Client: How does a nanobody grip a site that mixes exposed aromatic rings, small polar side chains and open backbone? The target is the inhibitor of cysteine peptidase from Trypanozoon.

Target sequence: MSHNLFTEEDNNKTIRMVIGETFTIELKSNPTTGYTWLRSGLAGTELSDCTFAIQSKFNNRAPHDNHKNHRRLLVGAGGTMVLEVKALKPGKHTLSLAYGRPWVGFNAAAKRYNIHVEATA

Starting nanobody: QVQLQESGGGLVQAGGSLRLSCAASGSISILFSMGWYRQAPGKQRELVAHSPSDGTTDYADSVKGRFTISRDNAKNTVYLQMNSLKPEDTAVYYCNALFLDSSNYFRFYWGQGTQVTVSS

Structure prediction before any mutation:
């Protein structure tokens, strides 16, 4: 089965999946400003808990660029934060994210993103 | 593995100065920001100063005009110059860094902390 890919256009969507399957969220991000996507209820840039296992990567280049490692970011450079998400618990869960500075915290961040997950065993 | 090494804490009289340093070492691909937080007994950890790589700085209101954050990017090191210290500045000071590791993962690491004690 092909992997599901979600972007800002999919904010507040509900997805159905089986535990252990993964999906990908791609969100615009410019970490040179200190901003990144933060998760509700977790400290700093922590994204994983007992409900979701999440790995995050950053992509700041066009797809045909042959670099294997990260490019150096210039002031004002932006890119895409890539979240690889695995559901760990059955039931209805919400993945709630906010675009903010980790040292300011989730609650102060205004730009929000949510995906509602209905996971079956 | 990435490590954050703080130094420069200690005991100082009110009105005095201290300079904290924090060096980030290890497998860092891109270092986005470094900063300083503090935690006094019985209180939540709070921002003191943060220095993203875009050249901006952010200070807590309580330290503006007294504290200055600076960076040496060649050494992946952040400094906090603390002047006109007050007893209420007494806390453990933590360095942090936002970076990409050599595997392209976002990391937000904390140092072990350094004690600053300001006597009245």
């Amino acid at each position: 089965m092909s992997h599901n890919l979600f972007t800002e256009e999919d904010n507040n969507k509900t997805i159905r999946m089986v535990i252990g399957e993964t999906f990908t969220i791609e969100l615009k991000s410019n970490p040179t400003t200190g901003y990144t996507w933060l998760r509700s209820g977790l400290a700093g840039t922590e994204l994983s808990d007992c409900t979701f296992a999440i790995q995050s990567k950053f992509n700041n280049r066009a797809p045909h660029d042959n670099h294997k490692n990260h490019r150096r970011l210039l002031v004002g450079a932006g890119g895409t934060m890539v979240l690889e998400v695995k559901a760990l618990k059955p039931g209805k869960h919400t993945l709630s994210l906010a675009y903010g500075r980790p040292w300011v915290g989730f609650n102060a961040a205004a730009k929000r993103y949510n995906i509602h997950v209905e996971a079956t065993a | 593995q990435v490590q954050l090494q703080e130094s420069g804490g200690g005991l100082v009289q009110a009105g005095g100065s201290l300079r904290l340093s924090c060096a980030a070492s290890g497998s860092i691909s891109i270092l986005f920001s470094m900063g300083w937080y503090r935690q006094a007994p019985g209180k939540q950890r709070e921002l003191v100063a943060h220095s993203p790589s875009d050249g901006t700085t952010d200070y807590a209101d309580s330290v503006k005009g007294r504290f200055t954050i600076s960076r040496d990017n060649a050494k992946n090191t952040v400094y906090l110059q603390m002047n006109s210290l007050k007893p209420e500045d007494t806390a453990v000071y933590y360095c942090n860094a936002l970076f990409l590791d050599s595997s392209n993962y976002f990391r937000f690491y904390w140092g072990q902390g350094t004690q600053v004690t300001v006597s009245s």

Consultant: It has to bury greasy surface without stranding polar groups that give up their water. Every structure and outcome here is computed, and none is measured. Numbering runs sequentially along each chain, not by an antibody scheme. Each trial is compared with the incumbent, the best design so far.

Client: I'm deciding whether to order Ser29 to Asn, in CDR1. Does it bind better or worse than the starting design?

Consultant: Neither, it is predicted to be about the same. The serine only grazes target His70, and asparagine finds no lasting partner. The position seems peripheral, and the incumbent stays.

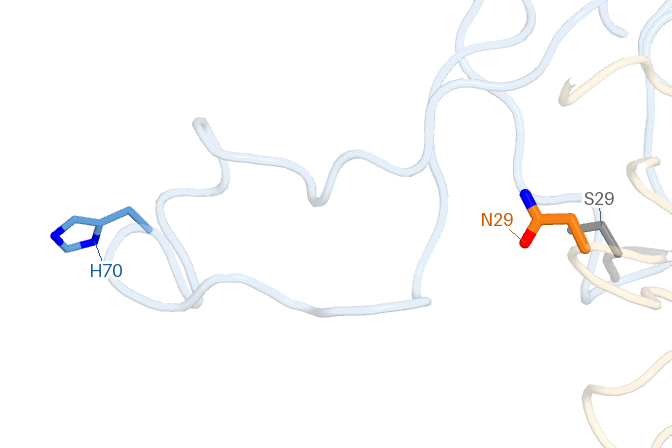
Ser29 to Asn near target His70, with the old side chain in gray, the new one in orange and target residues in blue. Throughout, dashed lines are the polar contacts of just the one model drawn; the text counts only contacts that most of the models share.

Client: Will the target be bound less tightly after Asp54 to Phe in CDR2 and Phe108 to Ile in CDR3?

Consultant: Yes, less tightly by prediction, so both are dropped. Asp54 lies against target Thr32 and Thr33, with a backbone hydrogen bond to Thr32, while Phe108 covers target Gly44, Thr45 and Pro102. The variant cannot be placed reliably. Either added bulk beside the threonines or the loss of a broad ring could be responsible.

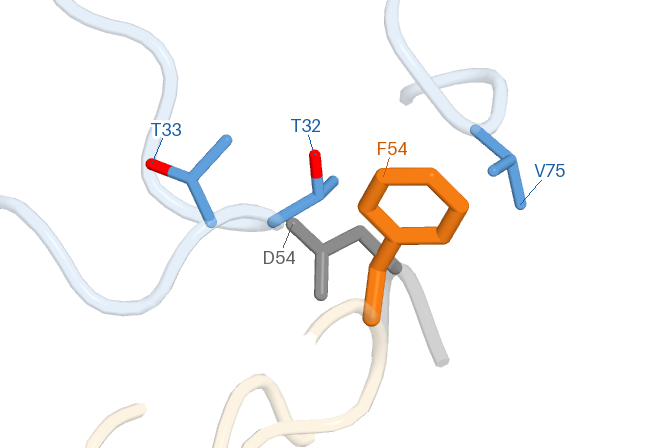
Asp54 to Phe, with target Thr32, Thr33 and Val75.

Client: Describe the change in affinity from Asp58 to Ser, in CDR2.

Consultant: Predicted affinity holds steady, and the incumbent stays. The aspartate only brushes target Arg101 and Trp103, and serine makes no consistent contact. Binder Pro52 also loses touch with target Gly34 and Trp103. In this design, the acid apparently contributes little.

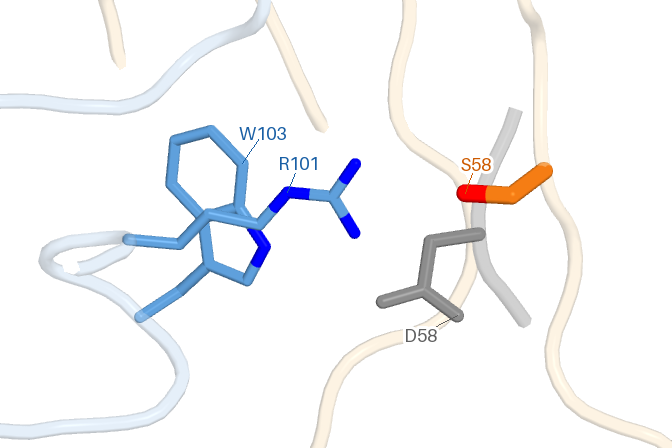
Asp58 to Ser, with target Arg101 and Trp103.

Client: Tag Phe106 to Ala, in CDR3, as better, worse or a tie.

Consultant: Worse, as modelled, and it is discarded. The ring nestles among target Pro31, Ser56, Lys57, Phe58 and Met81, and its backbone bonds to that of Ser56. With alanine, no dependable binding arrangement emerges. A methyl group is probably too small to fill this largely hydrophobic space.

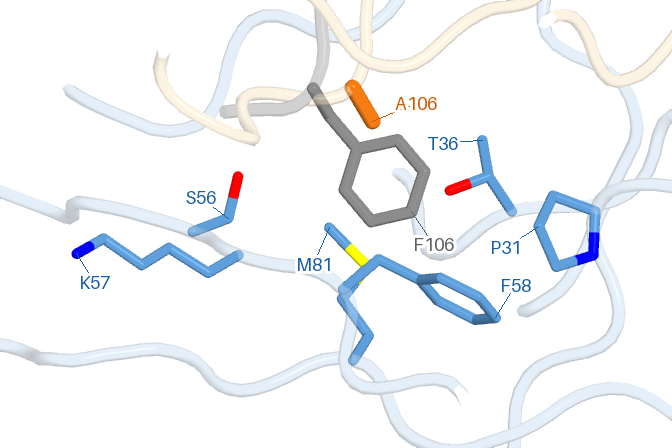
Phe106 to Ala, with target Pro31, Thr36, Ser56, Lys57, Phe58 and Met81.

Client: Suppose someone swaps Ser33 to Ala in CDR1 and Asn104 to Gly in CDR3. Is that an upgrade?

Consultant: Yes, a predicted upgrade, and both carry forward. Asn104 hydrogen-bonds to the backbone of target Phe58, whereas glycine pairs with it backbone to backbone, perhaps because its flexibility lets the loop settle closer. Ala33 gives up serine's faint contact with target Trp103. Elsewhere, binder Asp58 gains a salt bridge to target Arg101, and Pro52 leaves the tryptophan. The credit cannot be divided between the mutations.

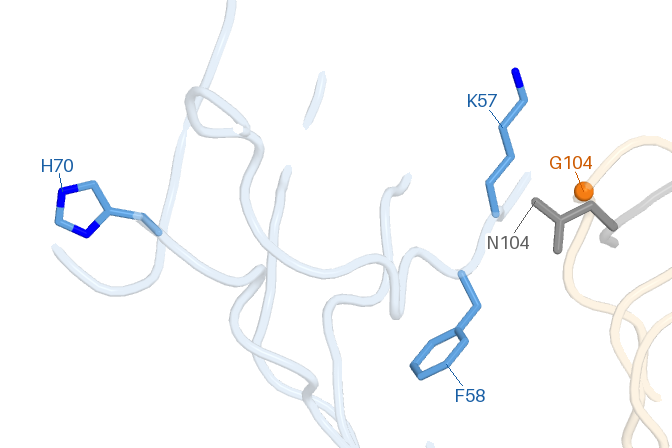
Asn104 to Gly, with target Lys57, Phe58 and His70.

Client: Would an order for Ser53 to Asn in CDR2 with Tyr105 to Phe in CDR3 get me a better or worse binder?

Consultant: Worse; predicted binding drops, and neither is kept. Ser53 shares a backbone hydrogen bond with target Thr32, and Tyr105 rests against target Lys57. The variant's placement is uncertain, so the contacts cannot show whether the added amide or the missing hydroxyl matters.

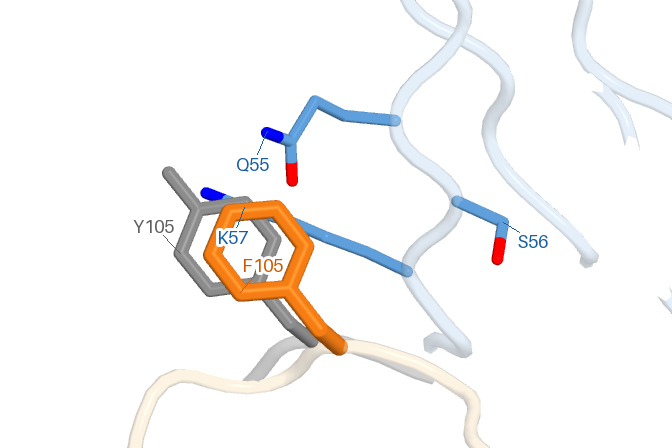
Tyr105 to Phe, with target Gln55, Ser56 and Lys57.

Client: Is the target held less tightly after Leu100 to Ile, in CDR3?

Consultant: Yes, less tightly in the prediction, so leucine stays. Both isomers touch target Phe58, but the salt bridge from binder Asp58 to target Arg101 disappears. Branching nearer the backbone may shift the loop, though the local contacts do not explain the loss.

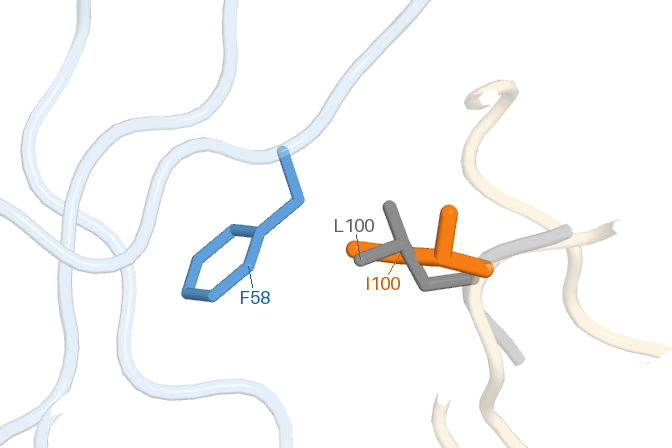
Leu100 to Ile, beside target Phe58.

Client: What happens to affinity with Pro52 to Thr, in CDR2?

Consultant: Predicted affinity rises, and this becomes the incumbent. Proline touches target Thr33, while threonine reaches both Thr33 and Trp103. Binder Ala33 now meets that tryptophan too, although Ser53 loses its backbone bond to target Thr32. Opening the proline ring plausibly lets the binder close around the indole.

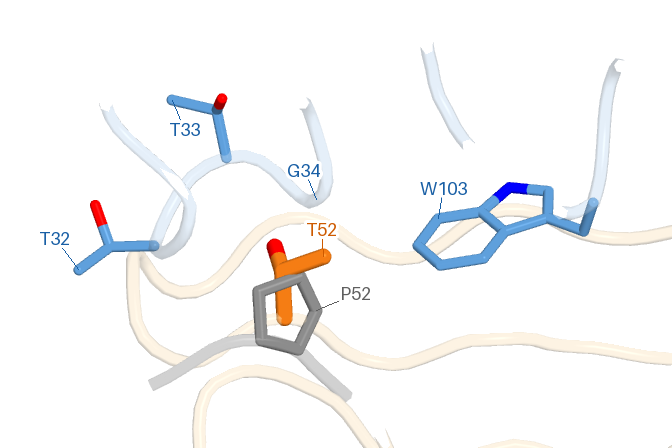
Pro52 to Thr, with target Thr32, Thr33, Gly34 and Trp103.

Client: Better, worse or tie for Phe32 to Thr with Ala33 to Pro, both in CDR1?

Consultant: Far worse, by prediction, and both are rejected. Binder Phe32 spans target Pro31, Thr32 and Phe58, and Ala33 adjoins target Trp103. The variant has no trustworthy docking position. Threonine offers much less nonpolar surface, and proline restricts the backbone and removes its amide hydrogen, so either could be harmful.

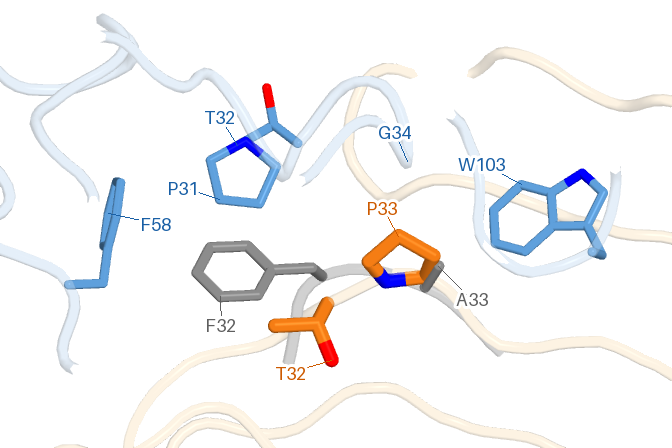
Phe32 to Thr and Ala33 to Pro, laid onto the earlier design's pose, with target Pro31, Thr32, Gly34, Phe58 and Trp103.

Client: Would Ser53 to Tyr with Phe106 to Ser be an upgrade?

Consultant: No, a predicted downgrade, so the incumbent stands. Tyr53 reaches target Thr32, Leu73 and Val75, where serine only skims Thr32. But Ser106 gives up the ring's contacts with target Pro31 and Thr36 and the backbone bond to Ser56, which it now just brushes. Given the alanine result, shrinking position 106 is the likelier cause.

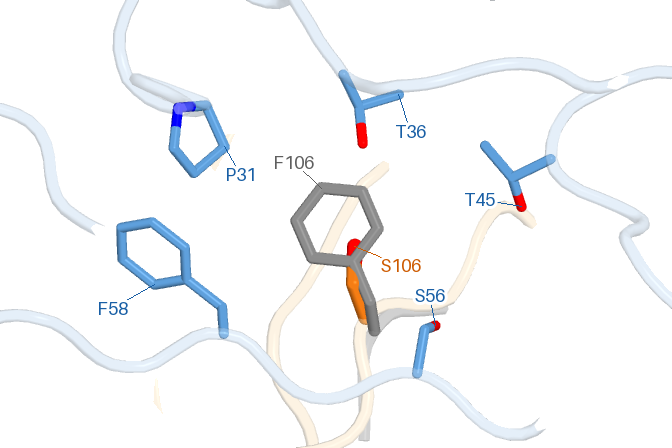
Phe106 to Ser, with target Pro31, Thr36, Thr45, Ser56 and Phe58.

Client: I'm weighing an order for Leu100 to Phe with Ser103 to Phe, both in CDR3. Better or worse?

Consultant: Much worse; predicted binding drops sharply, and neither is kept. Position 100 still meets target Phe58, and binder position 103 still only skirts target Lys57. The two rings add bulk without new partners, but the contacts do not account for so large a fall.

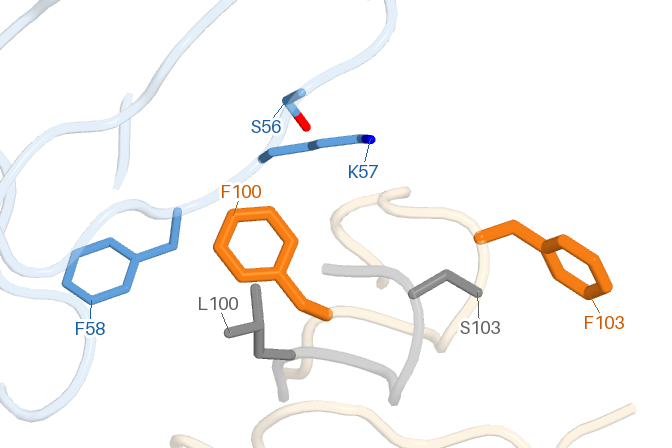
Leu100 to Phe and Ser103 to Phe, with target Ser56, Lys57 and Phe58.

Client: Will the target be bound less tightly after Ser53 to Leu?

Consultant: No, more tightly according to the prediction, and leucine joins the incumbent. Where serine hardly reaches target Thr32, leucine lies against Thr32 and Val75, and the backbone bond to Thr32 returns. It probably buries a small nonpolar patch. Tyrosine also reaches that patch, but its benefit, if any, may be masked by the accompanying mutation.

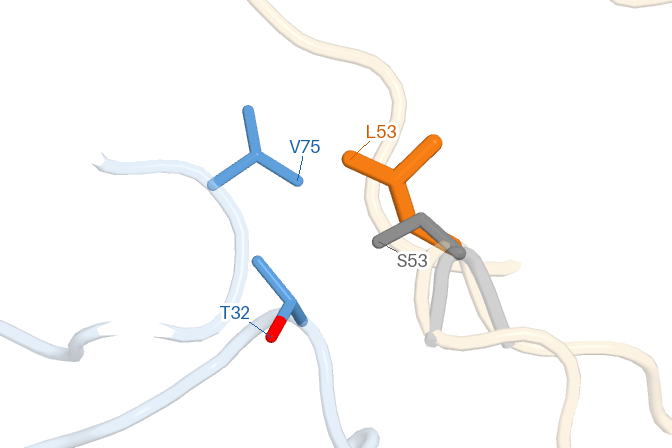
Ser53 to Leu, with target Thr32 and Val75.

Client: Describe the effect on affinity of Ala33 to Lys with Tyr105 to Arg.

Consultant: Predicted affinity falls, and both are dropped. Lys33 still touches target Trp103, but framework residues Tyr37 and Leu47 lose it, and binder Phe32 leaves target Phe58. Arg105 trades tyrosine's hydrogen bond to target Gln55, and its contacts with Gln55 and Lys57, for a glancing touch on Ser56. Binder Phe106 gains contact and a backbone bond with target Thr45, evidently not enough. Lysine may crowd the tryptophan, or arginine may be unwelcome near target Lys57.

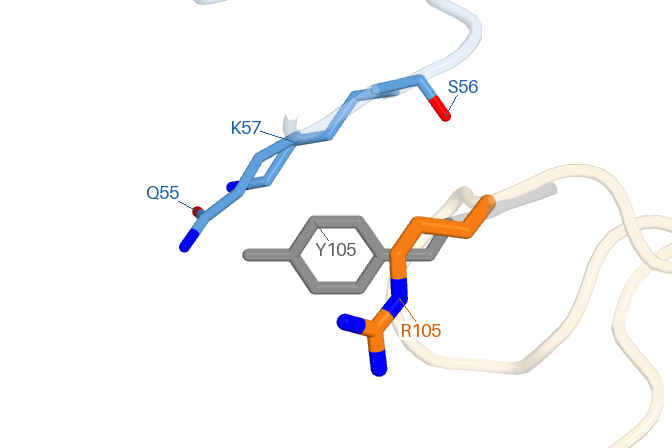
Tyr105 to Arg, with target Gln55, Ser56 and Lys57.

Client: Tag Ser103 to Tyr with Tyr105 to Thr: better, worse or tie?

Consultant: Better, as computed, and both carry forward. Binder position 103 goes from grazing target Lys57 to making a backbone hydrogen bond with it. Thr105 gives up tyrosine's hold on target Gln55 and Lys57 and bonds to the backbone of Ser56. Binder Tyr37 now bonds to the backbone of target Trp103, Leu98 meets that residue, and Phe106 makes a backbone bond to target Thr45. Binder Phe32 loses target Phe58, and Leu47 loses the tryptophan. CDR3 seems to reseat along the target's strand.

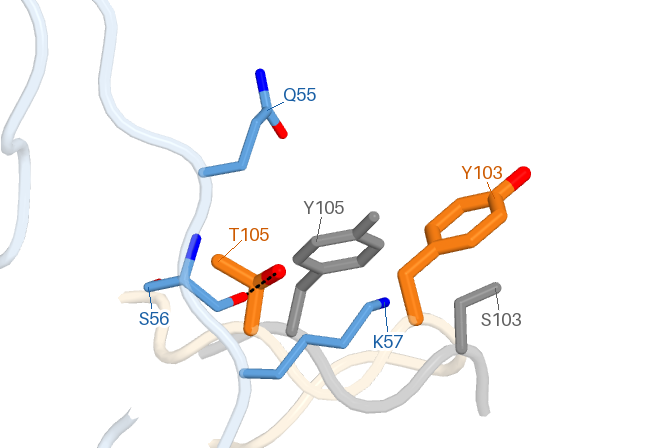
Ser103 to Tyr and Tyr105 to Thr, with target Gln55, Ser56 and Lys57.

Client: Suppose someone changes Phe32 to Ile. Is that an upgrade?

Consultant: No, a downgrade in the prediction, so the ring stays. Phenylalanine covers target Pro31, Thr32 and Leu73, and isoleucine keeps only Pro31. Binder Leu53 loses its backbone bond to target Thr32, and Asp54 loses target Thr33. Binder Ile30 gains target His70 and Leu74, and Leu53 also gains Leu74, without making up the difference. Together with the threonine variant, this suggests that the ring's breadth matters.

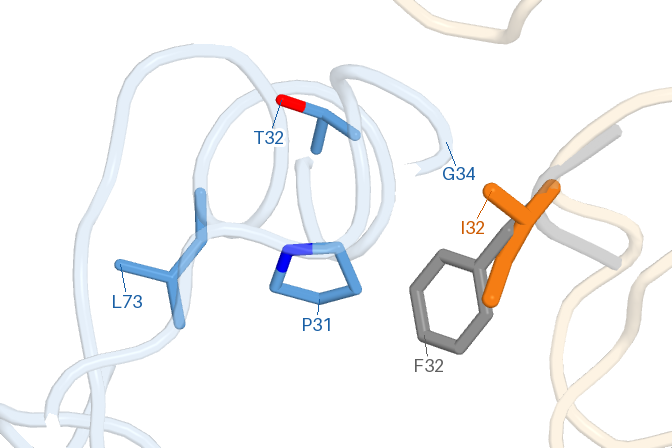
Phe32 to Ile, with target Pro31, Thr32, Gly34 and Leu73.

Client: If I order the reversion Thr105 to Tyr, is binding better or worse?

Consultant: Worse; predicted binding drops, and threonine stays. Tyrosine leans on target Lys57 but forfeits the bond to the Ser56 backbone. Binder Leu98 loses target Pro102 and Trp103, and Phe106 loses its bond to target Thr45. In return, binder Phe32 regains target Phe58, Leu47 regains Trp103 and Asp58 bonds to that tryptophan. This single mutation shows that threonine helps when binder Tyr103 is present, perhaps by letting the loop approach the strand.

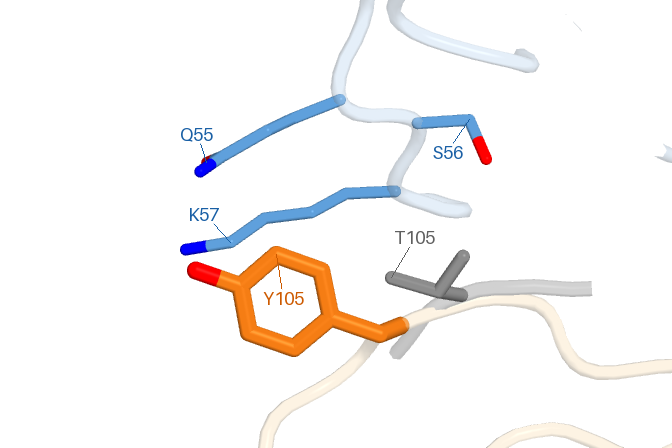
Thr105 to Tyr, with target Gln55, Ser56 and Lys57.

Client: Is the target bound less tightly after His50 to Ile in CDR2 and Phe106 to Leu?

Consultant: No, more tightly by prediction, and both are kept. Like histidine, Ile50 sits against target Trp103, but with a wholly nonpolar surface. Leu106 retains target Pro31, Phe58 and the backbone bond to Thr45, while shedding the ring's packing against Thr36, Thr45 and Met81. Binder Leu47 and Asn96 now engage the tryptophan, and Phe32 regains target Phe58, though Thr52 loses the tryptophan and Leu98 loses target Pro102. Neither mutation is isolated, but leucine appears large enough where alanine and serine do not.

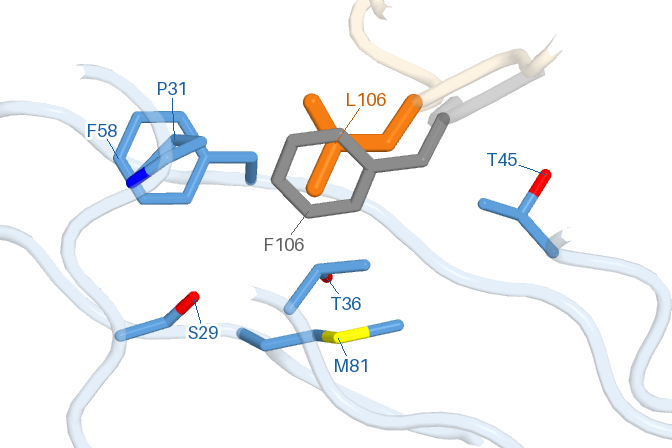
Phe106 to Leu, with target Ser29, Pro31, Thr36, Thr45, Phe58 and Met81.

Client: Which design is best overall?

Consultant: That last one, which is predicted to bind far better than the start, with a confidently modelled interface. It carries Ser33 to Ala, His50 to Ile, Pro52 to Thr, Ser53 to Leu, Ser103 to Tyr, Asn104 to Gly, Tyr105 to Thr and Phe106 to Leu.

Final sequence: QVQLQESGGGLVQAGGSLRLSCAASGSISILFAMGWYRQAPGKQRELVAISTLDGTTDYADSVKGRFTISRDNAKNTVYLQMNSLKPEDTAVYYCNALFLDSYGTLRFYWGQGTQVTVSS

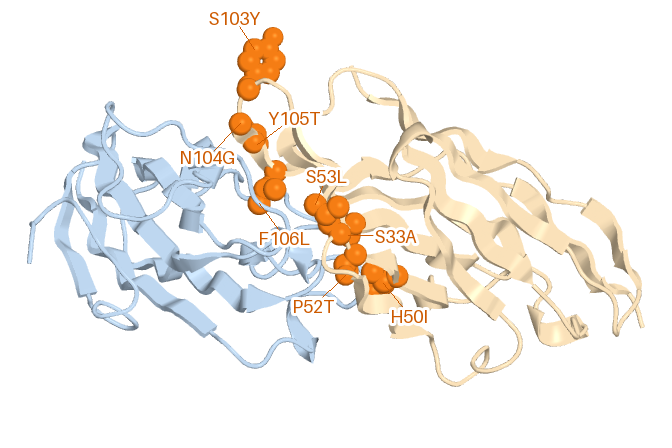
The final complex, with the target in pale blue, the binder in pale orange and side chains that differ from the start as orange spheres.

Client: So what does this target want from a binder?

Consultant: The predictions favor a mostly nonpolar cradle for target Trp103, formed by binder Ala33, Tyr37, Leu47, Ile50, Leu98 and Phe108, with hydrogen bonds from Tyr37 and Asn96 and a neighboring salt bridge from Asp58 to target Arg101. Around target Pro31 and Phe58, they favor a ring at binder position 32, leucine at 100 and a sizeable hydrophobic residue at 106.

Along the target strand from Ser56 to Phe58, they favor hydrogen bonds involving backbone, made by binder Tyr103, a flexible Gly104 and a small, polar Thr105. Near target Thr32, Thr33 and Val75, they favor Thr52 and Leu53, with backbone bonds from Leu53 and Asp54.

They argue against a tiny side chain at binder position 106, isoleucine at 32 or 100, and a return to tyrosine at 105. Proline or lysine at 33, arginine at 105 and phenylalanine at 54 or 100 are also suspect, though each appears only alongside another mutation.